Researcher: The target is a TusE/DsrC/DsvC family sulfur relay protein from Maridesulfovibrio: MAQVEYEGKTFEVDEDGFLLKFEDWAPEWVDYVKESEGIKEISEEHQKVLDFLQDYYKKNGIAPMVRILSKITGYKLKHIYELFPSGPGKGACKMAGLPKPTGCV

The starting design is a 70-residue minibinder: NDAFRRFLKKLDRDELRRFYIQMKREFKELKEEIRRAIRTGRPSRKELRDKIEEYLEMREMIEDAERELN

The two are predicted to dock like this:
Amino acid sequence: MAQVEYEGKTFEVDEDGFLLKFEDWAPEWVDYVKESEGIKEISEEHQKVLDFLQDYYKKNGIAPMVRILSKITGYKLKHIYELFPSGPGKGACKMAGLPKPTGCV
Amino acid sequence: NDAFRRFLKKLDRDELRRFYIQMKREFKELKEEIRRAIRTGRPSRKELRDKIEEYLEMREMIEDAERELN
């Protein structure tokens, strides 16, 4: 078990740096992952993806496949990789506080 | 286009192979959706056009992944 400290908050993470408990997610986690991803600012497009991922996970217990993410957000598949350089899994799902996905790449 | 290629280069070979297999599976599903749409005349013309654009995008992404696998 590892820990990350950021802006006065402590987060427990797994070996791949994903948040251990979705319930521990906070806006400071977004800022922490943003820095590690090299993303300058969290845009409305980023937020739309994060909101959908969290809502989908709350309802289904798993992350969506990338085509579902693309269809619901209206963003082209390649645009999702522009928003999240590490992809929908290690980038977007991680930032949204989801566990490391098996179906979200 | 460049962002996706940079993403592929970050994957180790096992990750890249798994990503490729998953992409091919989703691509097969998309092809079936298009065949069904043509056969049935549903969904709307706009929805069919969107699926064809997605098909072309996925084909390019799969080709990029194949190049990375060599």

Where do they meet?

Modeller: The site includes the target's helical residues Arg67, Leu77, Lys78, Tyr81 and Lys90, with loop residues such as Met65, Ser86 and Gly87. The binder's first helix lays Phe4 and Phe7 against Tyr81, its second runs past Arg67, and its third covers Leu77 and Lys78. Every residue we name from 65 upward is the target's, and lower numbers are the binder's. All structures and effects on binding are computed, with nothing measured.

Researcher: The first candidate changes asparagine 1 to serine and glutamate 26 to phenylalanine. What is the expected effect?

Modeller: It is expected to enhance binding, and becomes the best design so far, carrying both changes forward. Ser1 gives up a hydrogen bond to Lys78. Phe26 keeps the glutamate's contacts with Met65 and Arg67 and adds Val66. The ring may cover this partly nonpolar patch better, though neither change is isolated.

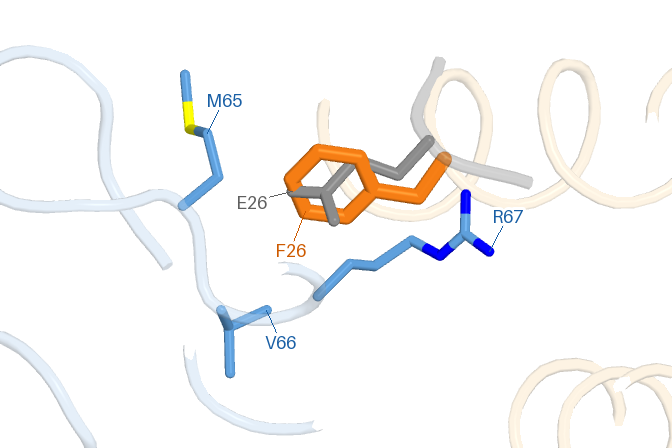
Glutamate 26 to phenylalanine beside Met65, Val66 and Arg67, with the old side chain gray, the new one orange and target residues blue. In every panel, a dashed line is a polar contact in that particular model; the discussion ignores those that don't recur across predictions.

Researcher: Would glutamate 54 to serine with glutamate 57 to aspartate compromise the hold?

Modeller: Yes, severely, in the prediction. Ser54 loses the salt bridge to Arg67. Asp57 still meets Lys78 but drops the hydrogen bonds to the backbone of Leu77 and Lys78. Both side chains are shorter, and a new bridge from Glu53 to Lys76 apparently cannot compensate.

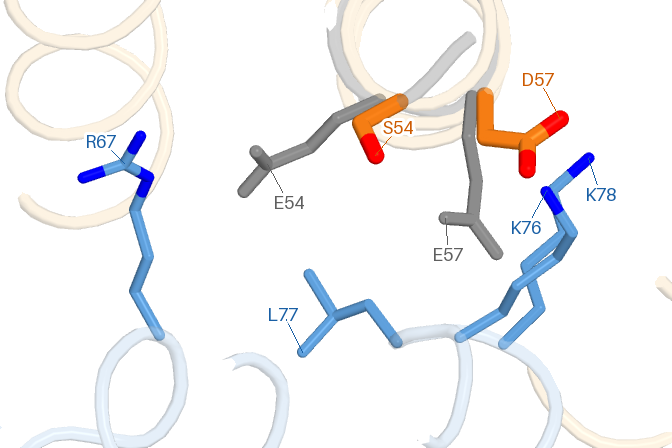
Glutamate 54 to serine and glutamate 57 to aspartate, with Arg67, Lys76, Leu77 and Lys78.

Researcher: Do phenylalanine 19 to leucine and leucine 30 to arginine make a stronger binder?

Modeller: No, a far weaker one is predicted. Leu19 retains the contact with Val105, but Arg30 replaces a nonpolar neighbor of Arg67 with a like charge, and Phe26 slips off Val66 and Arg67. Repulsion is a plausible contributor.

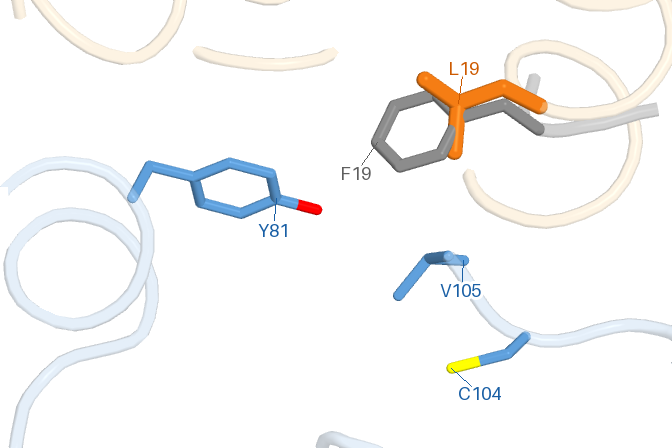
Phenylalanine 19 to leucine, with Tyr81, Cys104 and Val105.

Researcher: What should serine 1 to alanine and phenylalanine 4 to tyrosine do?

Modeller: They are expected to have little effect, so the best design so far stands. Ala1 loses only glancing contacts. Tyr4 stays against Tyr81 and also reaches Lys78, which gains a salt bridge from Asp2. There seems to be room for the hydroxyl, without a clear benefit.

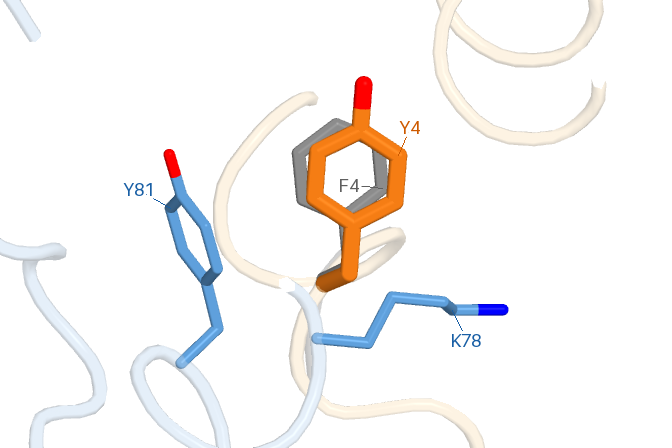
Phenylalanine 4 to tyrosine, with Lys78 and Tyr81.

Researcher: Would lysine 10 to phenylalanine with glutamate 54 to tyrosine loosen the grip?

Modeller: Unlikely; the predicted grip stays about the same, and neither change is kept. Lys10 only grazes Pro85 and Ser86, and Phe10 finds no lasting partner. Tyr54 trades the salt bridge for packing against Arg67 and Leu77, while Phe26 and Leu30 lose Arg67. Gains and losses may cancel.

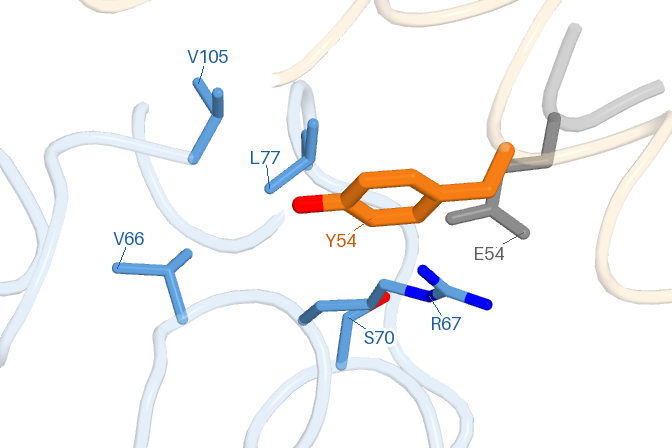
Glutamate 54 to tyrosine, with Val66, Arg67, Ser70, Leu77 and Val105.

Researcher: Is binding stronger with phenylalanine 7 to histidine and glutamate 29 to glutamine?

Modeller: No, it is modelled as much weaker. Phe7 spans Tyr81, Ser86 and Gly87. His7 keeps Tyr81 and hydrogen-bonds to the Val105 backbone, but leaves the other two. Position 29 only skims Arg67 either way, so I suspect the smaller, more polar ring.

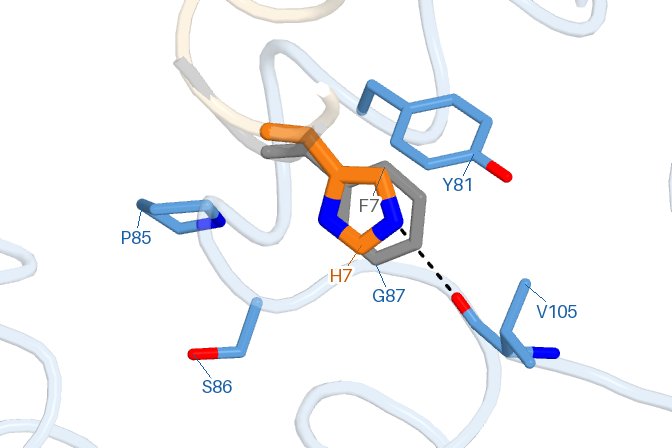
Phenylalanine 7 to histidine, with Tyr81, Ser86, Gly87 and Val105.

Researcher: What is expected from phenylalanine 7 to leucine and glutamate 57 to alanine?

Modeller: A large predicted loss of binding. The candidate has no reliable placement on the target, so its new contacts are unknown. It lacks both the flat ring against Tyr81 and the carboxylate that bonds to the target's backbone.

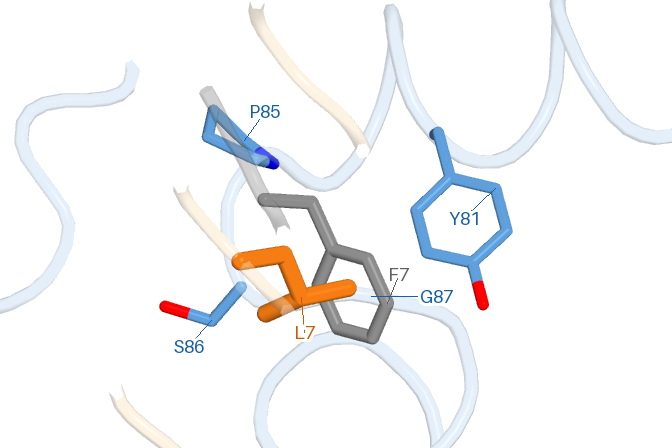
Phenylalanine 7 to leucine, with Tyr81, Pro85, Ser86 and Gly87.

Researcher: Would phenylalanine 4 to tryptophan with phenylalanine 7 to threonine weaken the hold?

Modeller: Yes, the computed hold is far weaker. Trp4 extends beyond Tyr81 to Lys78 and Glu82. Thr7 touches Tyr81 and Pro85 and bonds to the Tyr81 backbone, but abandons Ser86 and Gly87. A bigger ring nearby apparently cannot replace the one at position 7.

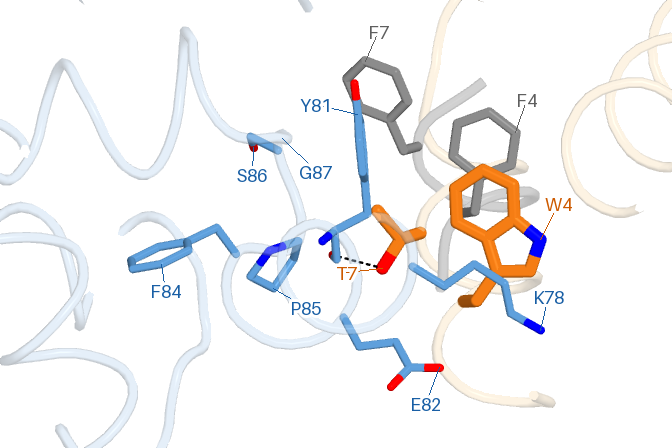
Phenylalanine 4 to tryptophan and phenylalanine 7 to threonine, with Lys78, Tyr81, Glu82 and the Pro85 to Gly87 loop.

Researcher: Do phenylalanine 7 to isoleucine and glutamate 15 to glutamine give a tighter binder?

Modeller: No, a much weaker one is predicted, with no dependable binding arrangement. Isoleucine is hydrophobic but lacks the aromatic face, and neutral glutamine cannot reproduce Glu15's salt bridge to Lys90. Either loss could matter.

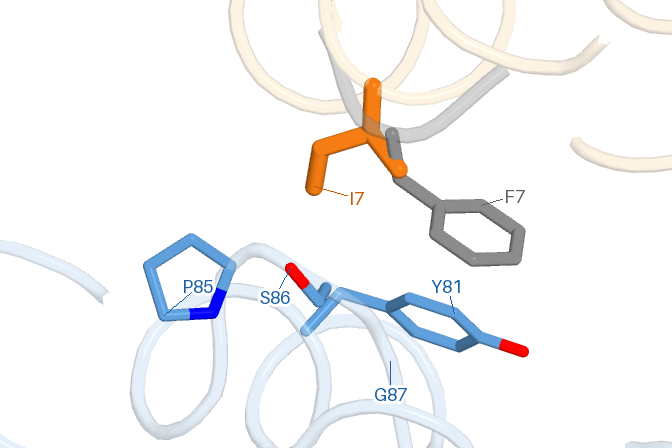
Phenylalanine 7 to isoleucine, overlaid on the earlier design's pose, with Tyr81, Pro85, Ser86 and Gly87.

Researcher: How should phenylalanine 26 to glutamine with glutamate 57 to alanine affect binding?

Modeller: The expected binding is about the same, and the candidate is set aside. Gln26 loses Val66 but keeps Met65 and Arg67, adding a hydrogen bond to the Arg67 backbone. Ala57 forfeits its backbone bonds and just brushes Lys78. So Glu57 is dispensable here, perhaps because Gln26 offsets its loss.

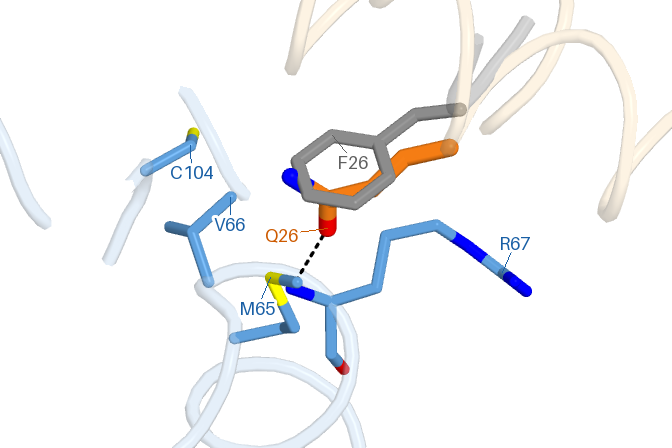
Phenylalanine 26 to glutamine, with Met65, Val66, Arg67 and Cys104.

Researcher: Would glutamate 53 to lysine and glutamate 57 to methionine undermine the hold?

Modeller: Yes, greatly, according to the prediction, which leaves the binder's position uncertain. Glu53 lies at the edge of Lys76, and Glu57 bonds beside Lys78. Removing both acids and adding a positive charge probably suits this lysine-rich stretch poorly.

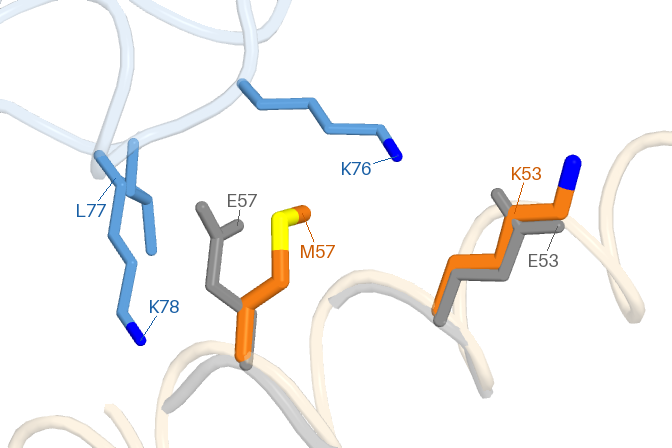
Glutamate 53 to lysine and glutamate 57 to methionine, overlaid on the earlier design's pose, with Lys76, Leu77 and Lys78.

Researcher: Is the candidate with serine 1 to phenylalanine and glutamate 54 to valine stronger?

Modeller: No, it is predicted to be far weaker. Phe1 makes no stable contact, while Val54 loses the Arg67 bridge and scarcely reaches Leu77. Phe26 also leaves Arg67. Valine may be too short to substitute packing for charge, as tyrosine seems to.

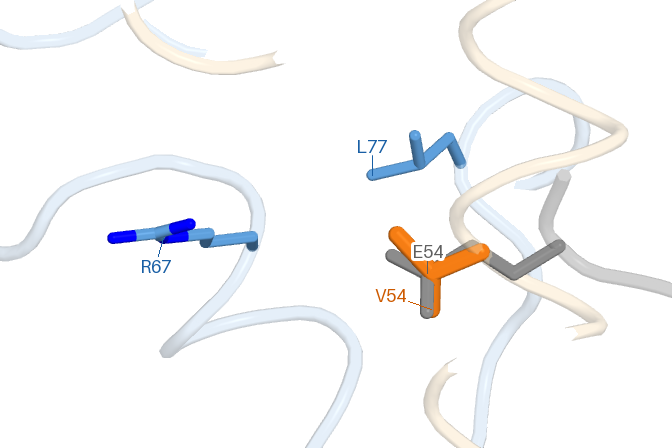
Glutamate 54 to valine, with Arg67 and Leu77.

Researcher: What is the expected effect of glutamate 33 to glutamine and glutamate 60 to tyrosine?

Modeller: Sharply diminished binding is expected, and no trustworthy complex emerges. The changes remove Glu33's salt bridge to Arg67 and Glu60's to Lys78. That suggests charge pairing matters, without showing which bridge matters more.

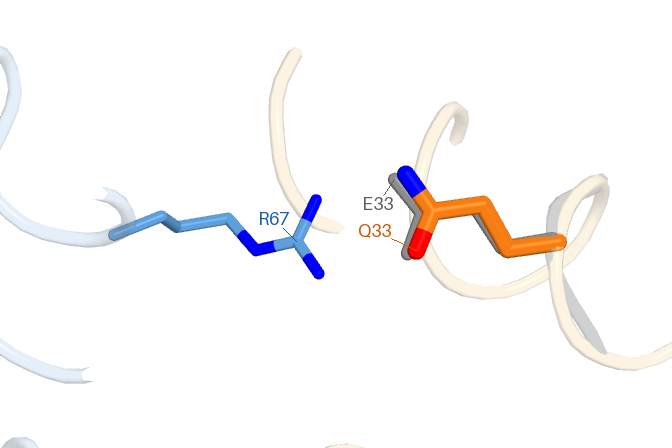
Glutamate 33 to glutamine, overlaid on the earlier design's pose, with Arg67.

Researcher: Would glutamate 15 to tryptophan with leucine 30 to tyrosine compromise the grip?

Modeller: Yes, heavily, and the prediction settles on no clear placement. Trp15 cannot pair with Lys90 as glutamate does, and tyrosine may crowd the spot where Leu30 rests against Arg67.

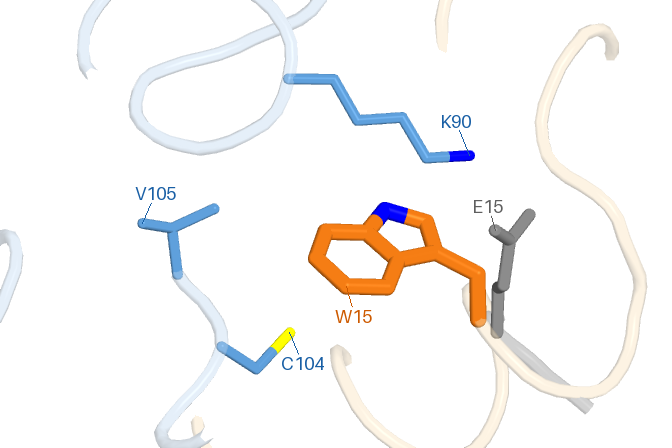
Glutamate 15 to tryptophan, overlaid on the earlier design's pose, with Lys90, Cys104 and Val105.

Researcher: Do phenylalanine 19 to leucine and glutamate 54 to arginine strengthen binding?

Modeller: No, computed binding falls steeply. This time Leu19 loses Val105. Arg54 hydrogen-bonds to Ser70 instead of bridging to Arg67, and Leu30 comes off Arg67 too. Reversing the charge here is likely unfavorable, although Leu19 appears in both candidates that add an arginine.

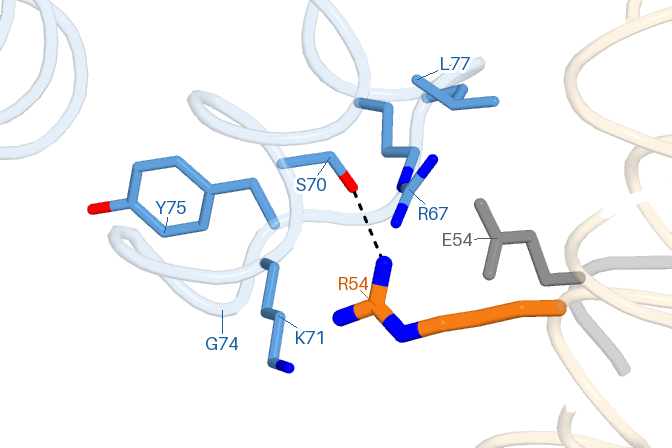
Glutamate 54 to arginine, with Arg67, Ser70, Lys71 and Leu77.

Researcher: What should phenylalanine 4 to tryptophan and glutamate 54 to methionine do?

Modeller: They are expected to diminish binding, plainly though less drastically. Trp4 adds Lys78 to its Tyr81 contact. Met54 lies along Arg67 without a salt bridge, while Phe26 loses Val66 and Leu30 loses Arg67. A long neutral side chain may only partly replace the acid.

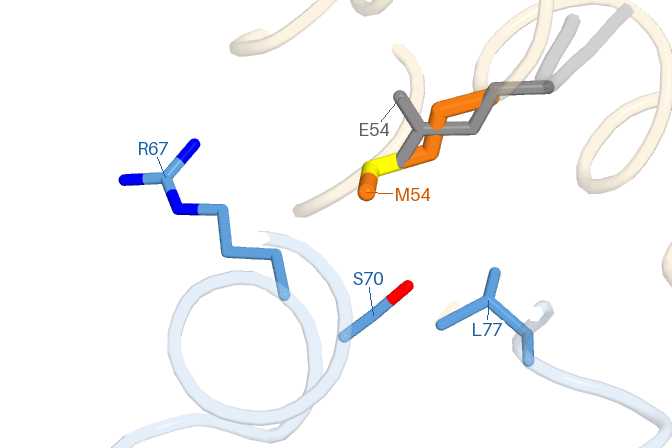
Glutamate 54 to methionine, with Arg67, Ser70 and Leu77.

Researcher: Would phenylalanine 7 to lysine with glutamate 54 to glutamine loosen the hold?

Modeller: Yes, by a wide margin in the prediction, with no credible bound position. The ring against Tyr81 and the bridge to Arg67 both go, and the binder becomes more positive toward an already basic site.

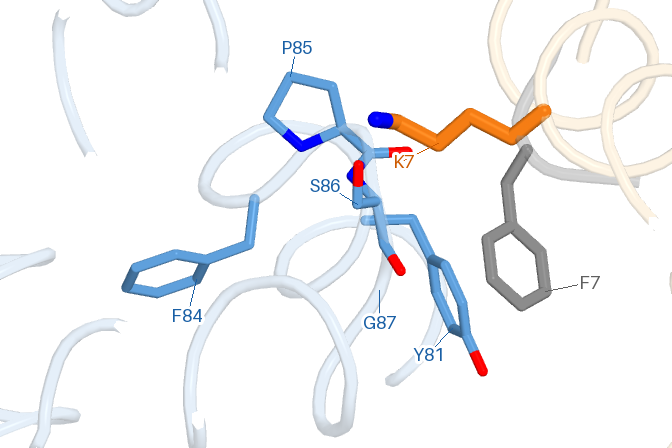
Phenylalanine 7 to lysine, overlaid on the earlier design's pose, with Tyr81, Pro85, Ser86 and Gly87.

Researcher: Do methionine 23 to phenylalanine and phenylalanine 26 to glutamine make a stronger binder?

Modeller: Yes, it is predicted to be stronger, and both changes are kept. Met23 has no lasting target contact, whereas Phe23 lightly touches Val66, which position 26 gives up. Gln26 again bonds to the Arg67 backbone, this time with Glu57 intact. Glu54 also nestles against Arg67, and Ala3 against Tyr81. The gain belongs to the pair, since neither change appears alone.

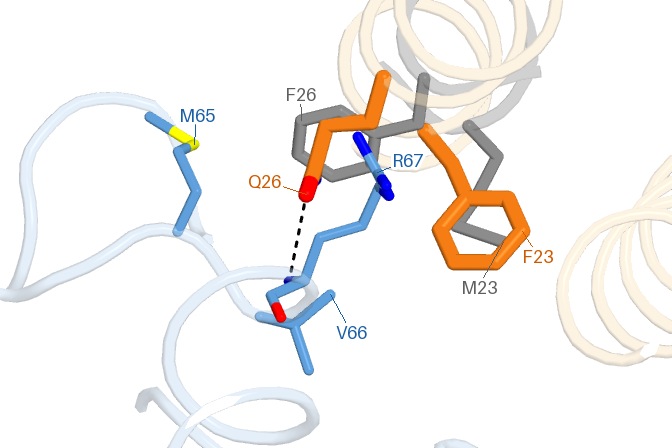
Methionine 23 to phenylalanine and phenylalanine 26 to glutamine, with Met65, Val66 and Arg67.

Researcher: Which design is best overall?

Modeller: That one, which differs from the start by Ser1, Phe23 and Gln26. Its modelled interface is confident, and its predicted binding is far better than the starting design's: SDAFRRFLKKLDRDELRRFYIQFKRQFKELKEEIRRAIRTGRPSRKELRDKIEEYLEMREMIEDAERELN

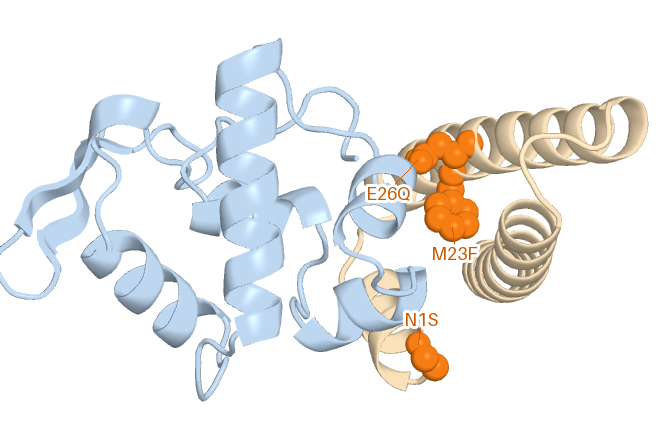
The whole final complex, with the target pale blue, the binder pale orange and side chains that differ from the start as orange spheres.

Researcher: What does this target want from a binder?

Modeller: The predictions favor nonpolar packing around Tyr81 and Leu77, with acids facing the target's basic residues. On the binder, that means phenylalanine at 7, phenylalanine or tyrosine at 4, and the never-varied Met58 and Met61. Around Arg67 they favor Leu30, Glu33, Glu54 and a backbone-bonding Gln26, accompanied by Phe23. Glu15 pairs with Lys90, Glu53 with Lys76 and Glu60 with Lys78, while Glu57 bonds to the backbone of Leu77 and Lys78.

They disfavor replacing Phe7 or Phe19, putting short side chains at 54, and adding positive charge near Arg67 or Lys76. Tyrosine at 54 and alanine at 57 are each tolerated in one combination. Because every candidate carries two changes, these preferences for single positions remain inferences.